# A minibinder at the surface of MutT

The starting design was an 81-residue minibinder that laid its first helix against strands and loops of the DNA mismatch repair protein MutT from Chloroflexota. All structures and binding effects described here were computed rather than measured.

Target sequence: MSEKKYTKRHFTATGFLVNDVCVLLHWHEKVKAWLPLGGHIEENEDPVTAVLREIREESGIVANVFDSGSNFEFDNPLQITPPFTILIEDINDPIEGYHQHIDMIYICILDKSHNEKSEILPTGCLWVDIDSLRKKKPFLTPDGQLISPPDDVAIIASHAIKVVNGY

Starting binder sequence: SRLSRPELEEKQLRQQLRAVYKNRMKKAAEESGDDPSLYDFTEEDREEFVNIVVEGNLADNADAVFAAFLKVLLKRIAARQ

This is the structural model for those sequences.
């Protein structure tokens, strides 16, 4: 019988932040790709807290998770919004080497109490519309290259935009 | 306020070009070995670069435009003493 060895794995939370027909992506310097916002889930942190924290840290935007699935109203135990989906992603880090992320994927929306329309996004962040995702439109990176979002990002981002808009 | 799609796209392009300018200027200063103060160009110079790229519809060639523009800036400094 073959024996399976487990690869090193980290838990992460990723947010597809939708506004109108756009999703927020950022240029990830190490990965060299346009990615949604996200990062590692910290000790004692639930995945909803993690994704909202990462969005704020990386973009300055205050967001909420898009709730499409809460079926229970308990005082105890407390239910949090489940991720839209969970992915296992292969990571090749130049320093840490090969490992995987167990990535809890959330669809997110702007917090109604905040106005982000007049704010300049941090360097490397931009809104990408659904037509650009479909056409694989490349975007100018901070290093002056034209790079399209990865196919898996474009597929999930397009789905997130449709879900928020009721398609 | 709501920006039209073309207005949003232009606003984002201008921000990305400002990032390109900053990163490419820093690299140029590091590679030159010259006094860093020679590369302390103004915000007006940066916006001139951004306007050239946007108004000329030259985003696909932003690196080449930057290289040419930097030569112009360095000639301006040499002429001023």

Early in that helix, binder R5 formed a salt bridge with target D129, while Q12 rested against target L126 and W127 and hydrogen-bonded to the latter's backbone. Further along, binder Q16, L17, A19 and V20 covered a largely nonpolar patch around target L140 and P142, and N23 hydrogen-bonded to that proline's backbone. From a binder loop, D60 reached target L146.

Each variant was compared with its parent, the best design up to that point. Residues below belong to the binder unless marked as the target's.

## The middle and end of helix 1

The first mutation, A19L, enlarged an alanine that lay against target P142. The variant was predicted to bind far better and became the parent. Leucine reached both T123 and P142 of the target, and Q12 and Q15 gained contact with target L121. The larger nonpolar side chain probably filled space that alanine had left open.

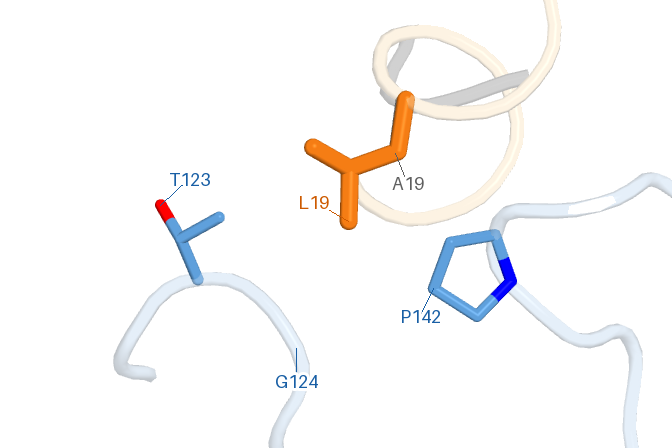
A19L is shown with the old side chain in gray, the new one in orange, and target T123, G124 and P142 in blue. Dashes in these pictures mark polar contacts in a single prediction; the text follows the consensus of the predictions, so the two can differ.

Next, L19F put an aromatic ring in place of the leucine touching target T123 and P142. This was predicted to make a far poorer binder, so leucine stayed. Phenylalanine additionally reached target W34, G124 and T141, but the binder shifted, separating L17 from target L140, V20 from target P142 and Q12 from target L121. The ring apparently fitted only at its neighbors' expense.

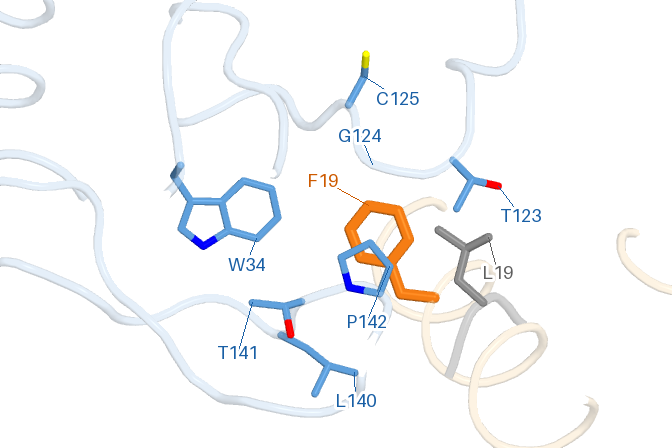
L19F is shown among target residues including W34, T123, G124, T141 and P142.

L13H and L17F together changed a leucine that grazed target L140 and another that sat firmly against it. Estimated affinity was far below the parent's, and both mutations were dropped. The binder could no longer be placed reliably on the target. Either histidine's polarity or phenylalanine's bulk might have disturbed this nonpolar contact.

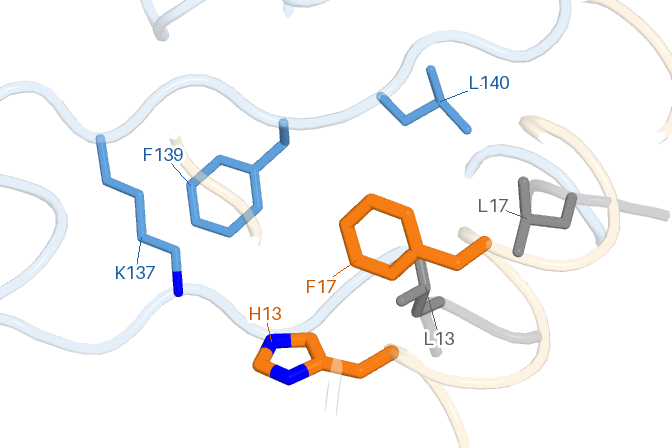
L13H and L17F are shown with target K137, F139 and L140.

K27R exchanged a lysine with no consistent target contact for another positive residue. The variant was predicted to bind about as well and was not kept. Arginine only brushed target D143, probably too lightly for the opposite charges to matter.

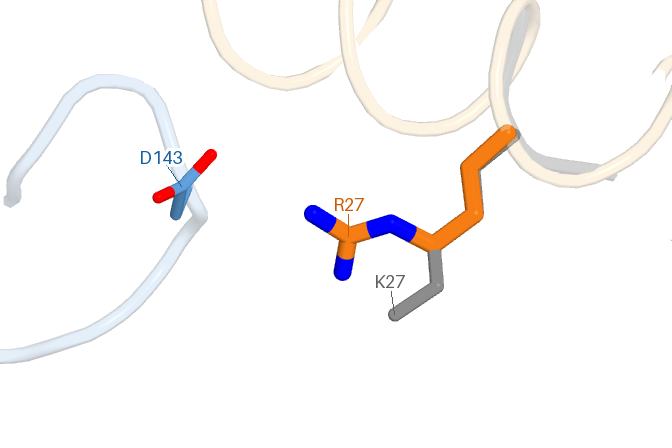
K27R is shown near target D143.

## Helix 3, its adjoining loop and the nonpolar patch

A62P placed proline in helix 3, where alanine had touched target L140. It was predicted to improve binding and joined A19L in the parent. Proline lay against target L146, while D60 lost its packing there. The rigid ring may have steadied this end of the helix, although the contacts alone did not explain the gain.

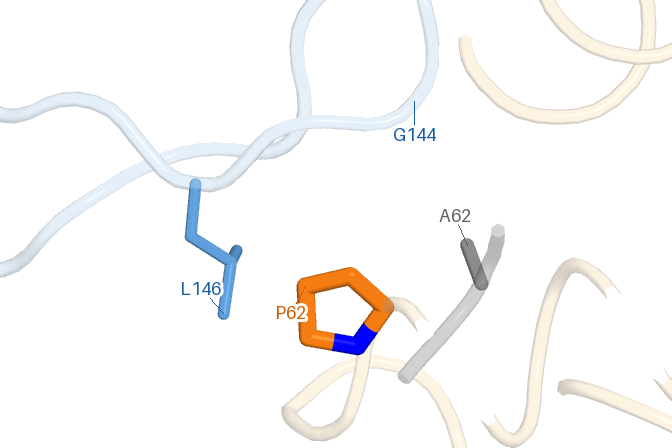
A62P is shown with target G144 and L146, with the old binder laid onto the new pose.

Back in helix 1, L17K replaced the leucine resting on target L140 with a charged side chain. Estimated affinity fell far below the parent's, and leucine was retained. No dependable bound arrangement emerged. Burying a charge against a nonpolar residue is costly, which likely contributed to the loss.

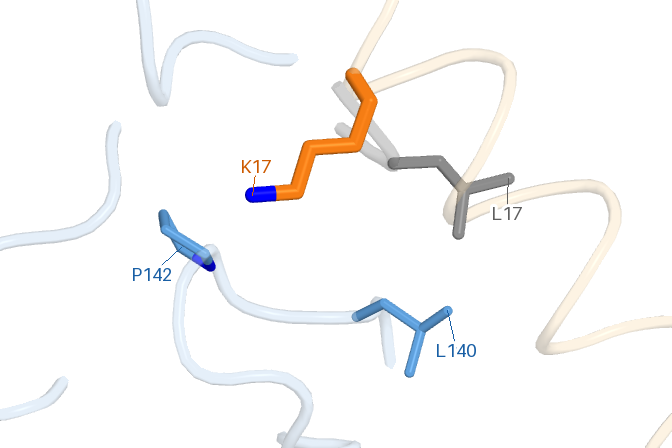
L17K is shown with target L140 and P142.

N61Q lengthened a loop residue that skimmed target L146. The variant was predicted to bind about as well and was set aside. Glutamine made the same marginal contact, suggesting that the extra reach offered little.

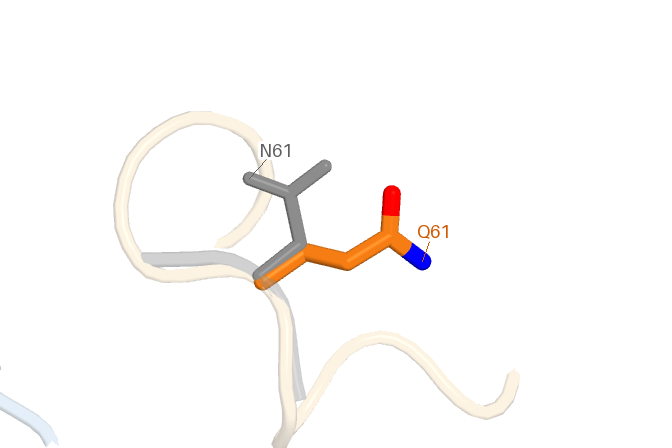
N61Q is shown with no target residue close enough to draw.

## Along the face of helix 1

E9R reversed a negative charge near target D129, while its companion R24K changed an arginine that lightly touched target D143 and G144. The pair was predicted to leave binding essentially unchanged and was not carried forward. R9 formed a salt bridge with target D129, K24 grazed only target D143, and L8 lost contact with target W127. These effects may have cancelled, or the bridge may have been worth little in competition with water.

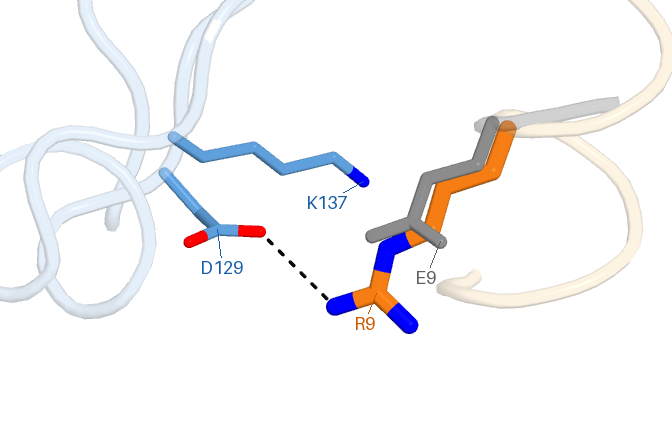
E9R is shown with target D129 and K137.

L19A returned the leucine against target T123 and P142 to alanine. Estimated affinity was lower than the parent's, so the reversion was discarded. Alanine still touched both residues, but K11 and Q12 lost target L121, and L8 lost target W127. Leucine therefore seemed to help seat the earlier turns of the helix.

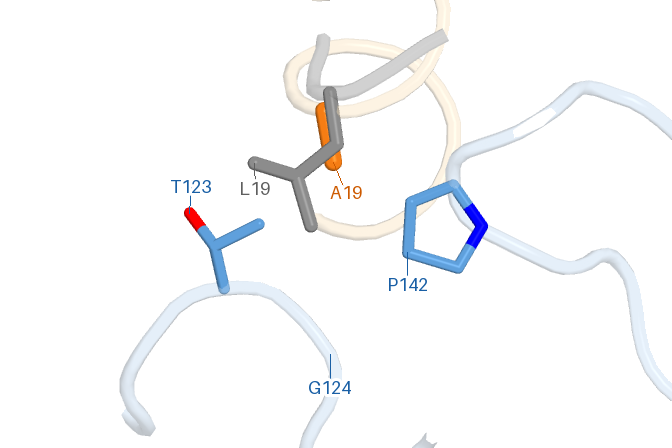
L19A is shown with target T123, G124 and P142.

N23Q extended the amide that hydrogen-bonded to the backbone of target P142. The variant was predicted to bind about as well, and the parent stood. Glutamine gave up that bond and leaned against target P142 and D143, apparently an even trade.

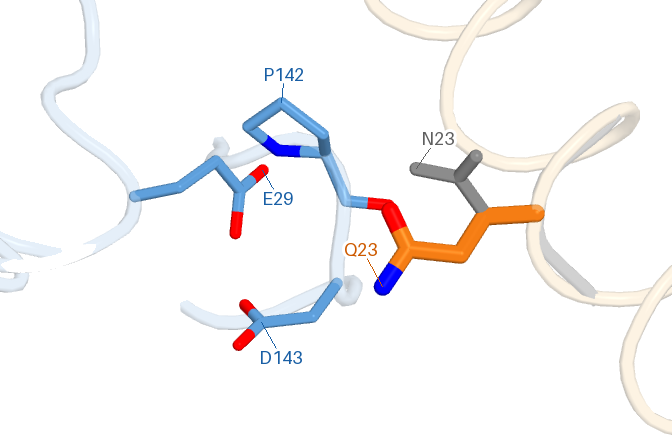
N23Q is shown with target E29, P142 and D143.

L19F was then tried in the parent carrying P62, again replacing the leucine against target T123 and P142. It was predicted to weaken binding greatly and was rejected. The ring met target P122 and T123 but not P142, and target L121 lost both its packing with K11 and its backbone hydrogen bond with Q15. In both parents, phenylalanine seemed too bulky for this site.

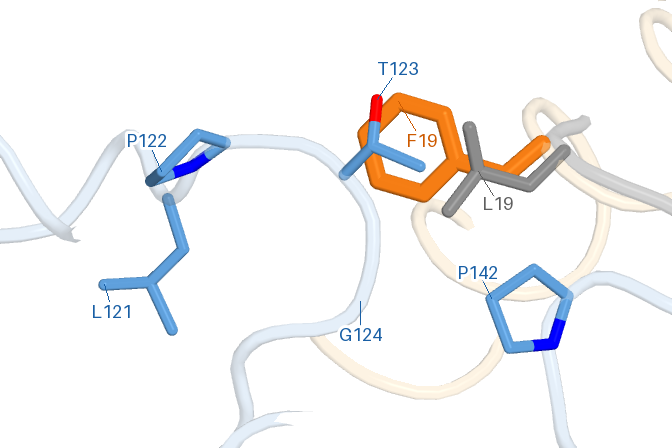
L19F is shown with target L121, P122, T123, G124 and P142.

## Around target L140 and L146

L17S and N61A shortened the leucine on target L140 and the loop asparagine at the edge of target L146. Estimated affinity was far lower than the parent's, and neither mutation was kept. The binder's placement became uncertain. Losing nonpolar bulk at position 17 would fit the earlier results, but the two effects were not separated.

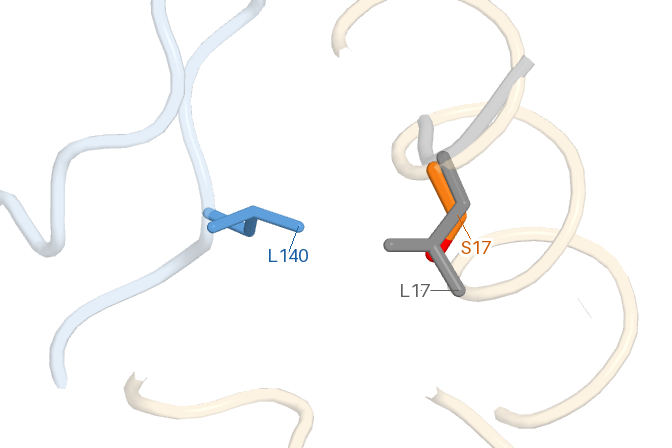
L17S is shown with target L140, with the variant laid onto the parent's pose.

D60P put proline at a loop position that by now only grazed target L146. The variant was predicted to bind worse and was dropped. The faint contact remained, but P62 came away from target L146, even as Q16 gained target L140 and R24 hydrogen-bonded to the backbone of target D143. A second proline may have restricted the loop enough to misplace helix 3.

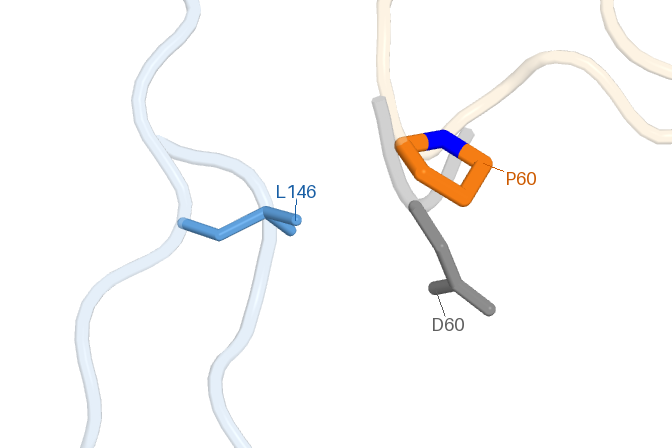
D60P is shown near target L146.

## The target loops at L121 and D143

Q15I replaced a helix 1 glutamine that lay against target L121 and hydrogen-bonded to its backbone. Binding was predicted to stay much the same, so glutamine remained. Isoleucine touched target L121 and T123 without that bond, and Q12 lost target L121. The new nonpolar contact probably just offset the losses.

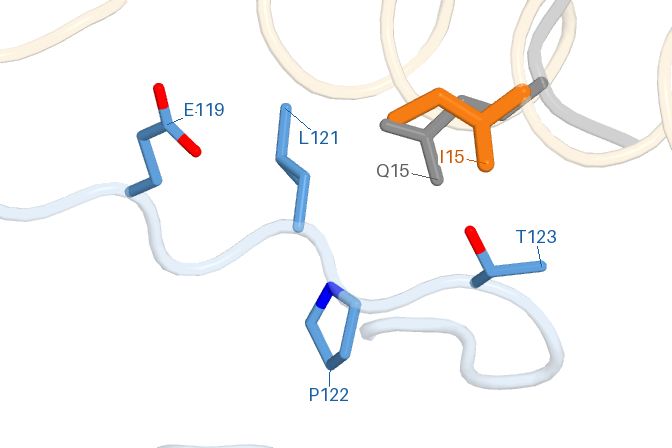
Q15I is shown with target E119, L121, P122 and T123.

R24W and P62A changed the helix 1 arginine skimming target D143 and G144 and the helix 3 proline resting on target L146. Estimated affinity was higher than the parent's, and both mutations were kept. Tryptophan lay against target D143 and G144 and hydrogen-bonded to the D143 backbone, while alanine preserved the contact with target L146. A flat indole with a hydrogen-bond donor plausibly suited the exposed backbone around a glycine, but neither mutation was tested alone in this parent.

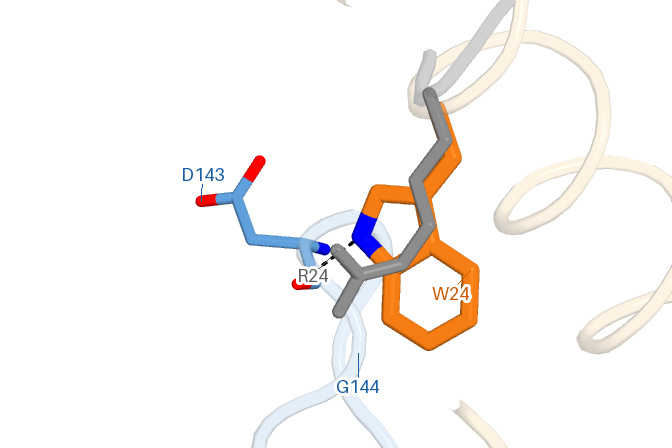
R24W is shown with target D143 and G144.

## The whole interface

That last variant was the best overall, with a confidently modelled interface and far better predicted binding than the starting design. Because position 62 had returned to alanine, it differed from the start only by A19L and R24W.

Final binder sequence: SRLSRPELEEKQLRQQLRLVYKNWMKKAAEESGDDPSLYDFTEEDREEFVNIVVEGNLADNADAVFAAFLKVLLKRIAARQ

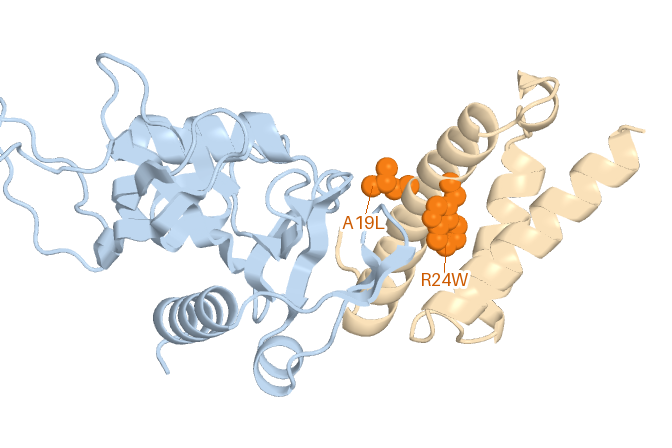
The final complex is shown with the target in pale blue, the binder in pale orange, and side chains that differ from the start as orange spheres.

The predictions favored a helix presenting aliphatic side chains to target L140 and P142: leucines at 17 and 19, alongside V20, which was never varied. Polar contacts flanked this center, with R5 pairing with target D129 and the amides of Q12, Q15 and N23 bonding to target backbone. Positions 15 and 23 tolerated trading those bonds for packing. Tryptophan at 24, against target D143 and G144, was favored in combination with alanine at 62, against target L146.

The predictions argued against lysine at 17, and both paired changes that removed this leucine also fared badly. At 19, alanine appeared too small and phenylalanine too large, and proline at 60 was unfavorable alongside proline at 62. Conservative swaps at the margins offered little, and added contacts were no benefit when they displaced the helix's existing ones.